# Mutating a minibinder against a Vibrionaceae helix-turn-helix protein

The surface this binder covers combines strands, nearby loops and parts of the helices of a helix-turn-helix domain-containing protein from Vibrionaceae. It offers hydrophobic side chains, exposed backbone groups and positively charged lysine and arginine residues. The binder is an 80-residue miniprotein that meets it with its second helix, its third helix and the loop between them.

Target sequence: MIRPQNPKLAKISIVTLKQASDLIGLSTKTLREKANEGIYPSTVMSKINGTWMVDTEEWNRWHRAKM

Starting binder: SYSFRDVLREARRILRDEYGIELSPLQRRYVRAEARLFLRFFRENGFPLAREDIEDGAFNLAEAIRSGAGDTEADVRAAA

Co-folded model of the target and the binder:
């Protein structure tokens, strides 16, 4: 390998807070509140450049694991 | 689509009207620098910028400012 690529925000699964709201069905306010409460690990939701971003693949995996 | 001026105007309005934050001159420079980084992030990654994302950015700015961000020249330089 020439140089490891850092994970790109262009991964299909990583979406903006608004996009996540539309996919998940929770408001942007609710998602932000839950993120700020520390409910989700940083692999699921993280602040990047001043805004919340969501990895939808990690979202599904994390919620599935809590059954 | 939102220009930089649009993003900045909306962020400042939300901080004032929704969070009751009156920005010092130094804090205005901090907010300007953060808004530039925010918009560049969306554009460089091809993310569609919605109003709700601007509102999220403003909320996070309000939290940061209330915790002391933008109170020093160093804060502003680090953001720029």
């Amino acid at each position: 390998m020439i140089r490891p690529q850092n994970p790109k925000l262009a991964k299909i699964s990583i979406v903006t807070l608004k996009q996540a709201s539309d996919l998940i069905g929770l408001s942007t306010k609710t998602l932000r509140e839950k993120a700020n409460e520390g409910i989700y690990p940083s692999t699921v939701m993280s602040k990047i450049n001043g805004t919340w971003m969501v990895d939808t693949e990690e979202w599904n995996r994390w919620h599935r694991a809590k059954m | 689509s939102y220009s930089f001026r649009d993003v900045l105007r909306e962020a400042r309005r939300i901080l004032r009207d929704e969070y009751g934050i009156e920005l010092s001159p130094l804090q205005r420079r901090y907010v300007r620098a953060e808004a530039r980084l925010f918009l560049r992030f969306f554009r460089e990654n091809g993310f569609p910028l919605a109003r709700e994302d601007i509102e999220d950015g403003a909320f996070n700015l309000a939290e940061a400012i209330r915790s002391g961000a933008g109170d020093t020249e160093a804060d502003v330089r680090a953001a720029a």

At the outset, the binder's Phe38, Phe41, Phe42 and Phe47 cover a patch that includes target Leu9, Thr16, Ile48, Thr51 and Met53. On helix 3, binder Glu52, Asp56 and Glu63 pair with target Lys18, Arg32 and Lys47, respectively.

Every structure and binding effect described here is predicted by computation, not measured. Each variant is built on the current lead, initially the starting binder, and compared with it.

## Asparagine 60 to phenylalanine

Mutating asparagine 60 to phenylalanine is predicted to destabilize the complex severely. On binder helix 3, Asn60 rests against target Gly50 and hydrogen bonds to its backbone. Phenylalanine cannot make that bond and may be too bulky here, although the variant yields no reliable bound structure to check. Asn60 stays.

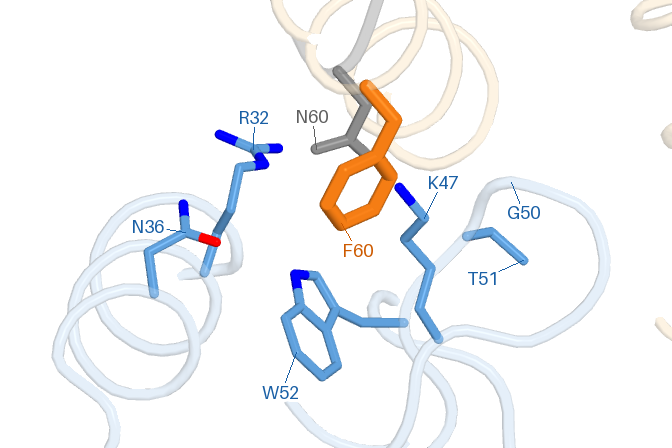
Asparagine 60 to phenylalanine near target Lys47 and Gly50, with the old side chain in gray, the new one in orange and target residues in blue. Throughout, dashed lines are the polar contacts of just the one model drawn; some don't hold up in repeat predictions, and the text doesn't count them.

## Phenylalanine 47 to tyrosine and phenylalanine 59 to leucine

With phenylalanine 47 to tyrosine and phenylalanine 59 to leucine, the modelled interaction is essentially unchanged. In the binder's loop, Tyr47 still touches target Thr16 and Met53, but trades contact with Leu9 for a hydrogen bond to the Ile14 backbone. Binder Leu59 lies against target Arg32 as the ring did, and that arginine gains polar contacts with binder Asn60 and Glu63. The new bonds bring no net advantage, and neither mutation is kept.

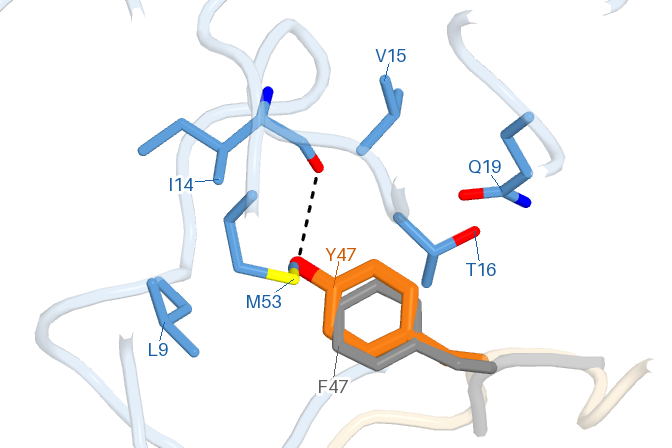
Phenylalanine 47 to tyrosine among target Leu9, Ile14, Thr16 and Met53.

## Aspartate 56 to asparagine and glutamate 63 to glutamine

The variant combining aspartate 56 to asparagine with glutamate 63 to glutamine underperforms badly in silico. Binder residue 56 loses its salt bridge to target Arg32 and its hydrogen bond to the Trp52 backbone, while residue 63 exchanges its salt bridge to target Lys47 for a hydrogen bond. Binder Asp53 also lets go of the target's Lys18 backbone. Removing negative charge opposite a basic surface is a likely cause, but this pair cannot show which position matters more. Both mutations are dropped.

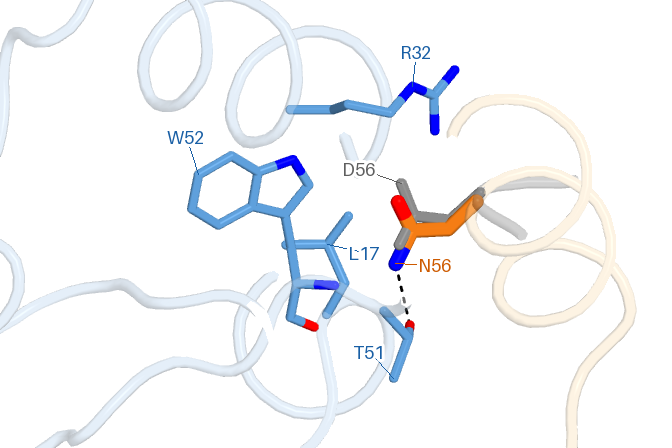
Aspartate 56 to asparagine beside target Leu17, Arg32, Thr51 and Trp52.

## Phenylalanine 47 to valine and asparagine 60 to leucine

Changing phenylalanine 47 to valine and asparagine 60 to leucine is expected to hurt greatly, so the current lead stands. The binder can no longer be placed with confidence. Valine probably falls short of target Leu9 and Met53, which the ring reached, and leucine cannot reproduce asparagine's bond to the target's Gly50 backbone.

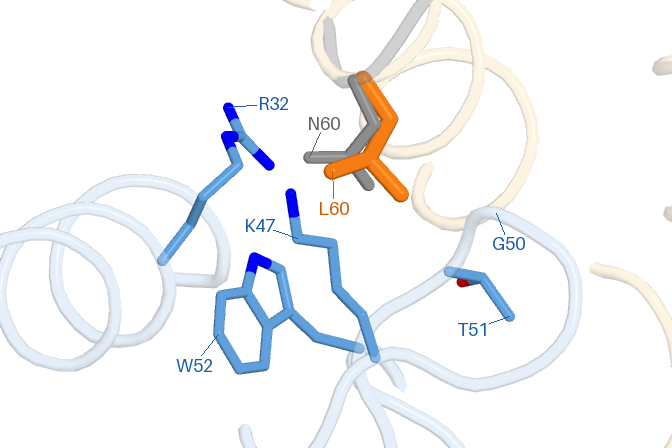
Asparagine 60 to leucine, with the variant laid onto the earlier design's pose, near target Lys47 and Gly50.

## Glutamate 52 to aspartate

The modelled interaction gets much weaker on mutating glutamate 52 to aspartate. This helix 3 residue still touches target Lys18 and Thr28, and now hydrogen bonds to Thr28, but its salt bridge to Lys18 is gone. Since the charge is unchanged, reach appears to be the issue: aspartate is one methylene shorter. The binder keeps Glu52.

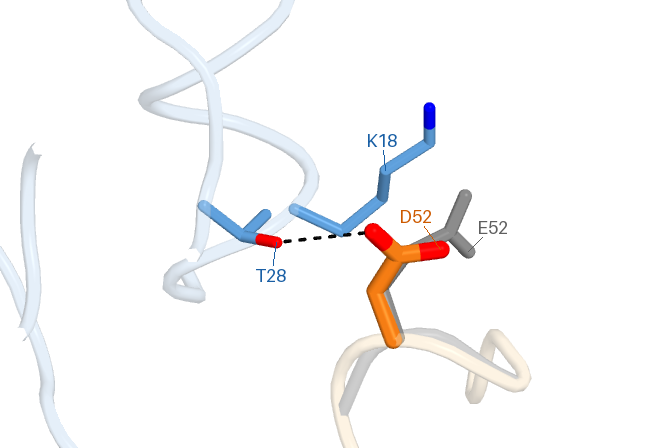
Glutamate 52 to aspartate next to target Lys18 and Thr28.

## Phenylalanine 41 to methionine and aspartate 56 to glutamine

Together, phenylalanine 41 to methionine and aspartate 56 to glutamine are predicted to destabilize the complex sharply. In the current lead, Phe41 spreads over target Leu9, Ile48, Asn49, Thr51 and Met53, while Asp56 holds target Arg32. No dependable pose emerges for the variant, and the lost ring, the lost charge or both could be responsible. It is set aside.

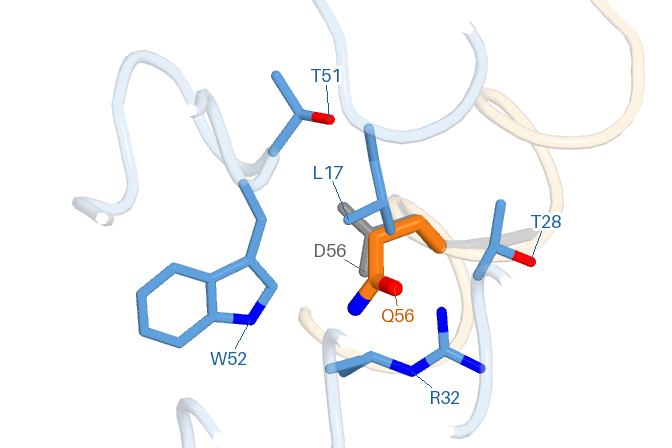
Aspartate 56 to glutamine, with the variant laid onto the earlier design's pose, near target Leu17, Arg32 and Trp52.

## Phenylalanine 41 to glutamate

Phenylalanine 41 to glutamate underperforms by a wide margin in silico and is discarded. The bound arrangement becomes uncertain, but the chemistry suggests a reason. A carboxylate facing target Leu9, Ile48 and Met53 would have to shed water without gaining a charged partner, and it lacks the ring's broad nonpolar face.

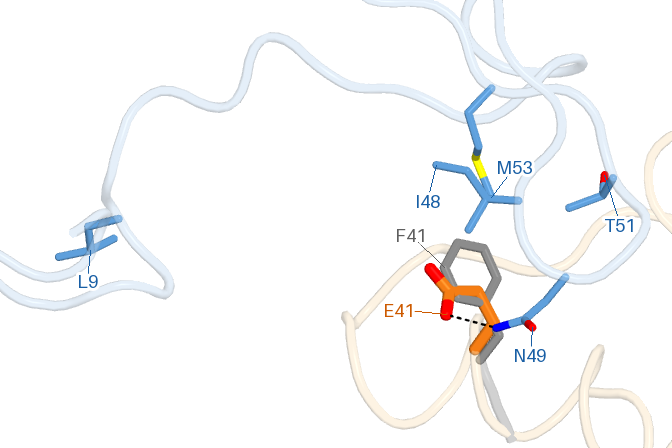
Phenylalanine 41 to glutamate, with target Leu9, Ile48, Asn49 and Met53.

## Phenylalanine 38 to methionine

On mutating phenylalanine 38 to methionine, the modelled interaction gets stronger. Both side chains reach from binder helix 2 to target Thr51, and nearby binder Asp56 switches from hydrogen bonding with that threonine to lying against it. Flexible methionine may fit more easily than a rigid ring, though the contacts do not clearly explain the gain. This variant becomes the current lead.

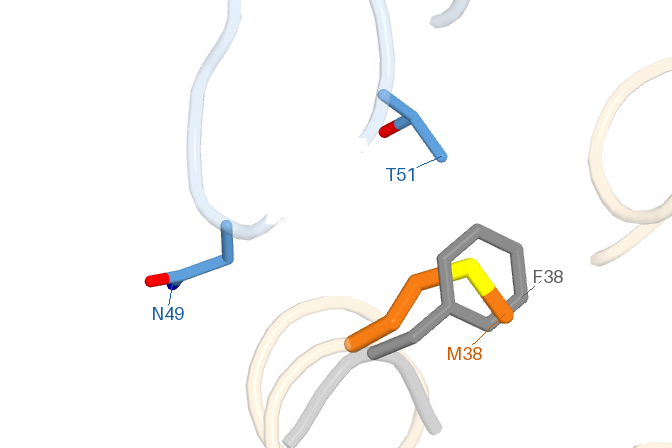
Phenylalanine 38 to methionine beside target Asn49 and Thr51.

## Phenylalanine 47 to tyrosine and aspartate 56 to methionine

Pairing phenylalanine 47 to tyrosine with aspartate 56 to methionine is expected to hurt a great deal. No trustworthy complex results, and neither mutation is retained. Tyr47 was tolerated in an earlier pair, so suspicion falls on binder Met56, which can neither form a salt bridge with target Arg32 nor readily replace aspartate's bond to the Trp52 backbone.

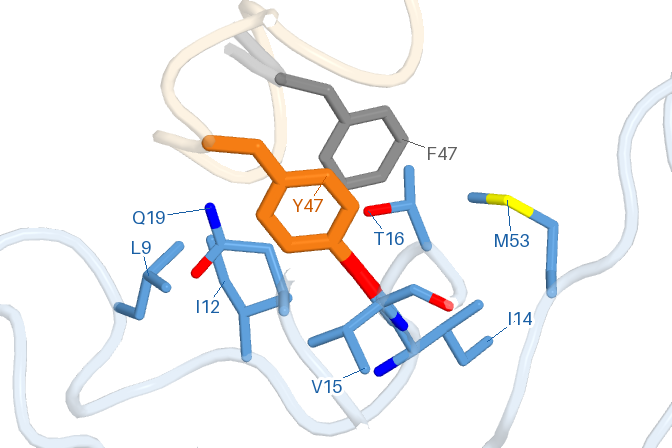
Phenylalanine 47 to tyrosine near target Ile14, Thr16 and Met53.

## Aspartate 56 to asparagine

By itself, aspartate 56 to asparagine makes the modelled interaction far weaker. Binder Asn56 preserves the packing against target Leu17, Thr51 and Trp52 and the bond to the Trp52 backbone, and even adds a hydrogen bond to Thr51. What it loses is the salt bridge to target Arg32.

Elsewhere, the binder gains contacts with target Asn36 and Gly50, but its Pro48 leaves target Gln19 and its Asp53 loses the bond to target Lys18. Because asparagine and aspartate are so alike in shape, the result points to the charge. Asp56 stays.

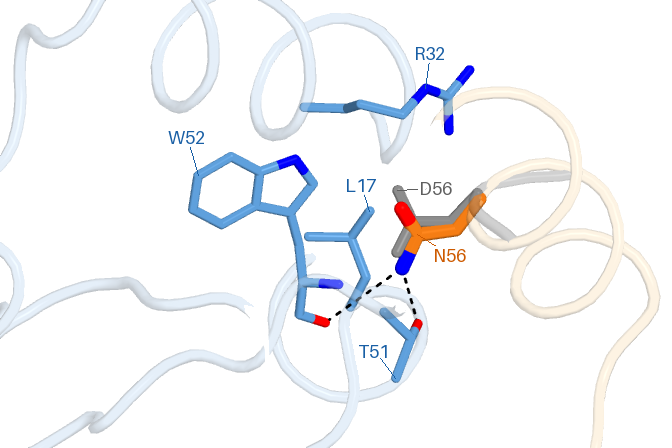
Aspartate 56 to asparagine, with the old binder laid onto the new pose, beside target Arg32, Thr51 and Trp52.

## Methionine 38 to alanine and phenylalanine 47 to glutamate

A large destabilization is predicted for methionine 38 to alanine with phenylalanine 47 to glutamate. Without a credible pose, the reasons are inferred from the current lead: alanine would offer little surface to target Thr51, and glutamate would put a charge where the ring covers target Ile14, Thr16 and Met53. The pair is rejected.

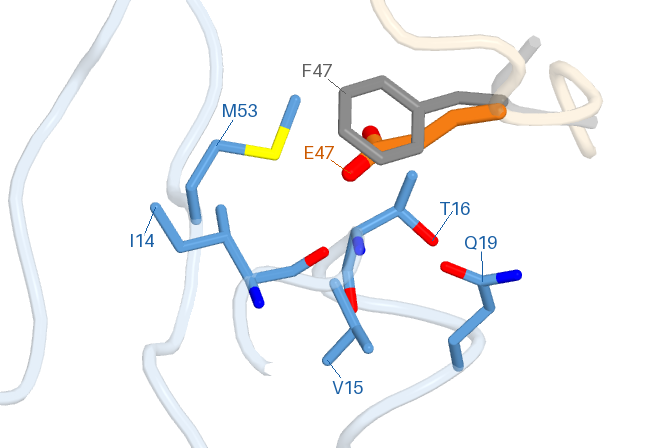
Phenylalanine 47 to glutamate, with the variant laid onto the earlier design's pose, near target Ile14, Thr16 and Met53.

## Aspartate 53 to asparagine and glycine 57 to glutamate

In silico, aspartate 53 to asparagine plus glycine 57 to glutamate heavily underperforms the current lead. Binder Asp53 normally hydrogen bonds to the target's Lys18 backbone, while Gly57 only grazes target Gly50 and Thr51. The amide may be a poorer acceptor, or the glutamate may bury a charge, but the variant's placement is too uncertain to tell. Neither goes forward.

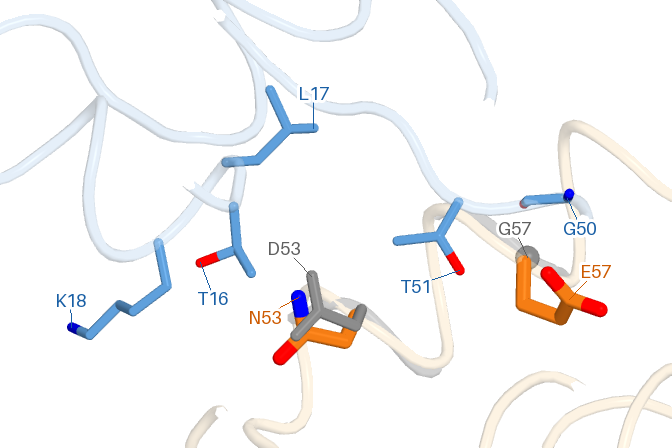
Aspartate 53 to asparagine and glycine 57 to glutamate, with target Lys18, Gly50 and Thr51.

## Glycine 57 to leucine and phenylalanine 59 to valine

Together, glycine 57 to leucine and phenylalanine 59 to valine are predicted to stabilize the complex. Binder Leu57 settles against target Gly50, and Val59 maintains the contact with target Arg32. Binder Leu37 also reaches target Asn49, while Asp56 gives up its packing against target Trp52.

Leucine plausibly fills space that glycine left empty, and it generally suits a helix better. Still, neither mutation is tested alone, so the credit belongs to the pair. Both join Met38 in the current lead.

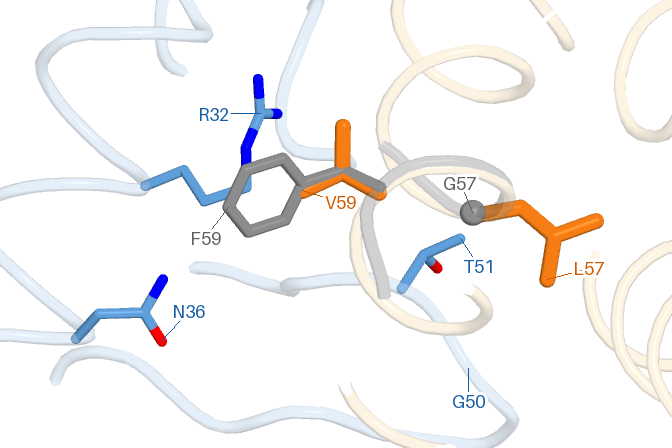
Glycine 57 to leucine and phenylalanine 59 to valine near target Arg32, Asn36 and Gly50.

## Glutamate 44 to isoleucine

Mutating glutamate 44 to isoleucine is expected neither to help nor to hurt. Glu44, on binder helix 2, has no consistent partner, whereas isoleucine touches target Asn6 and Lys8 and hydrogen bonds to Lys8 through its own backbone. These contacts may be too peripheral to matter, or may be offset as binder Phe47 loses touch with target Ile14. Glu44 remains.

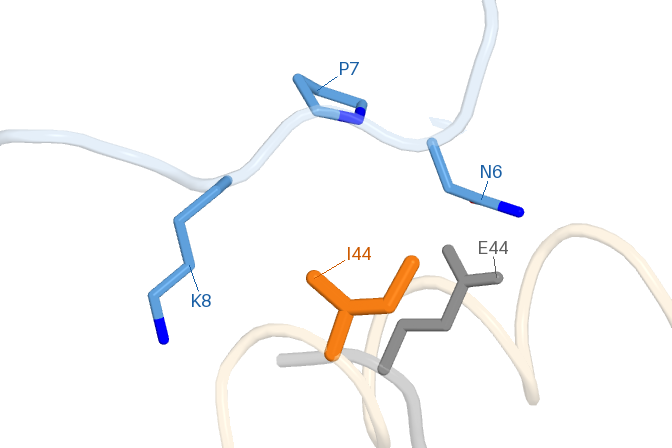
Glutamate 44 to isoleucine beside target Asn6, Pro7 and Lys8.

## Leucine 57 to isoleucine

With leucine 57 to isoleucine, the modelled interaction gets dramatically weaker. The side chain now meets target Thr51 instead of Gly50, and binder Leu37, Phe47 and Asp56 lose their packing against target Asn49, Ile14 and Thr51, respectively. Isoleucine branches closer to the backbone, which may nudge the binder out of position despite the identical volume. Leu57 is kept.

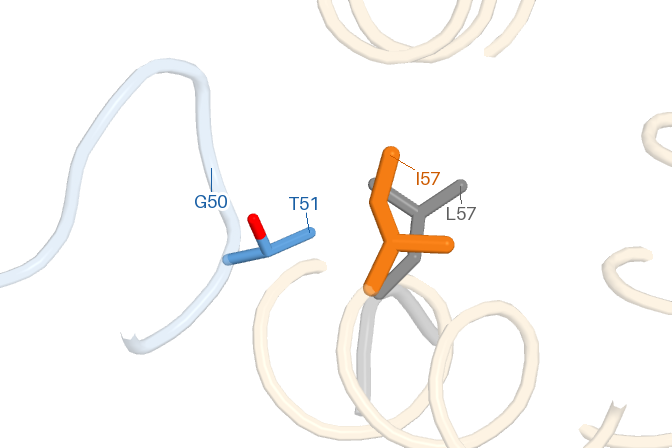
Leucine 57 to isoleucine next to target Gly50 and Thr51.

## Glutamate 52 to aspartate and glutamate 63 to isoleucine

The combination of glutamate 52 to aspartate and glutamate 63 to isoleucine underperforms in silico. Binder Asp52 again swaps the salt bridge with target Lys18 for a hydrogen bond to Thr28. Binder Ile63 cannot pair with target Lys47 and merely brushes Asn36. The earlier result makes Asp52 a likely contributor, though the contacts do not explain why the penalty is smaller here. The current lead is unchanged.

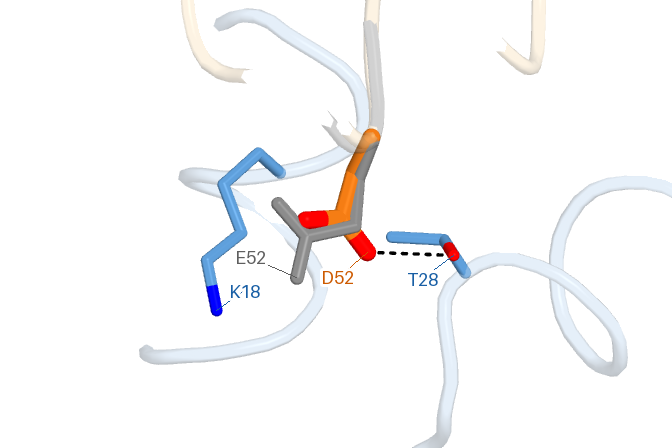
Glutamate 52 to aspartate, with target Lys18 and Thr28.

## Phenylalanine 41 to alanine

Phenylalanine 41 to alanine is predicted to be strongly destabilizing and is not adopted. In the current lead the ring covers target Ile48, Asn49 and Met53, and without it no well-defined complex appears. Alanine adds no charge, so this result and the glutamate variant together suggest that the position needs a large nonpolar surface.

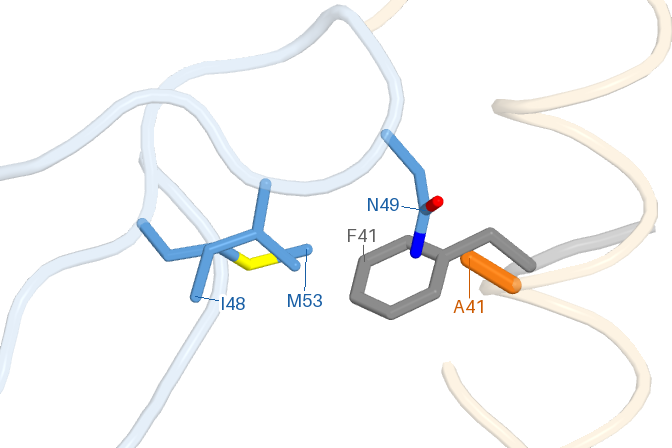
Phenylalanine 41 to alanine beside target Ile48, Asn49 and Met53.

## Glutamate 63 to glutamine

Changing glutamate 63 to glutamine leaves the modelled interaction about the same. The salt bridge to target Lys47 disappears, and the glutamine only skims Lys47 and Asn36. That bridge therefore seems dispensable, which fits with Asn56 causing most of the damage in the earlier double mutation. With nothing gained, the binder keeps Glu63.

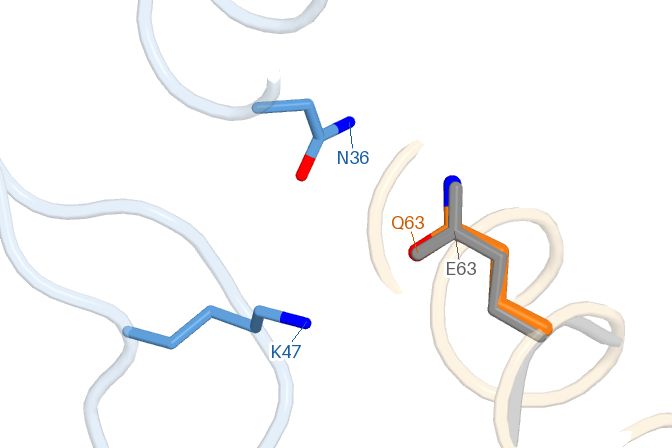
Glutamate 63 to glutamine near target Asn36 and Lys47.

## The resulting design

The best design carries phenylalanine 38 to methionine, glycine 57 to leucine and phenylalanine 59 to valine, and it far outperforms the starting binder in silico.

Final binder: SYSFRDVLREARRILRDEYGIELSPLQRRYVRAEARLMLRFFRENGFPLAREDIEDLAVNLAEAIRSGAGDTEADVRAAA

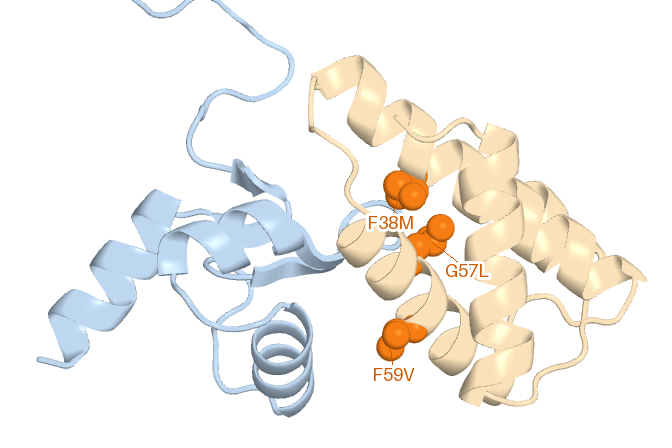
The whole final complex, with the target in pale blue, the binder in pale orange and the side chains that differ from the start as orange spheres.

## What this target wants from a binder

Over the target's strands, the predictions favor large hydrophobic side chains. Binder Phe41 is the clearest case, as neither alanine nor glutamate replaces it against target Ile48 and Met53. An aromatic ring also looks preferable at binder position 47, although that evidence comes only from paired mutations.

Against the target's helices, they favor acids with enough reach: binder Asp56 for target Arg32, and binder Glu52 for target Lys18. Avoid neutralizing the former or shortening the latter. The charge at binder position 63 appears optional. Binder Asn60, which bonds to the target's Gly50 backbone, is best kept small and polar, and binder Asp53 is probably worth preserving too.

Near target Gly50 and Thr51, the predictions are sensitive to shape. They favor methionine at binder position 38 and leucine at 57, the latter introduced alongside Val59, and they strongly disfavor isoleucine at 57. Extra contacts at the rim, like those from binder position 44, bring no predicted benefit, so the hydrophobic patch and the salt bridges to target Lys18 and Arg32 deserve priority.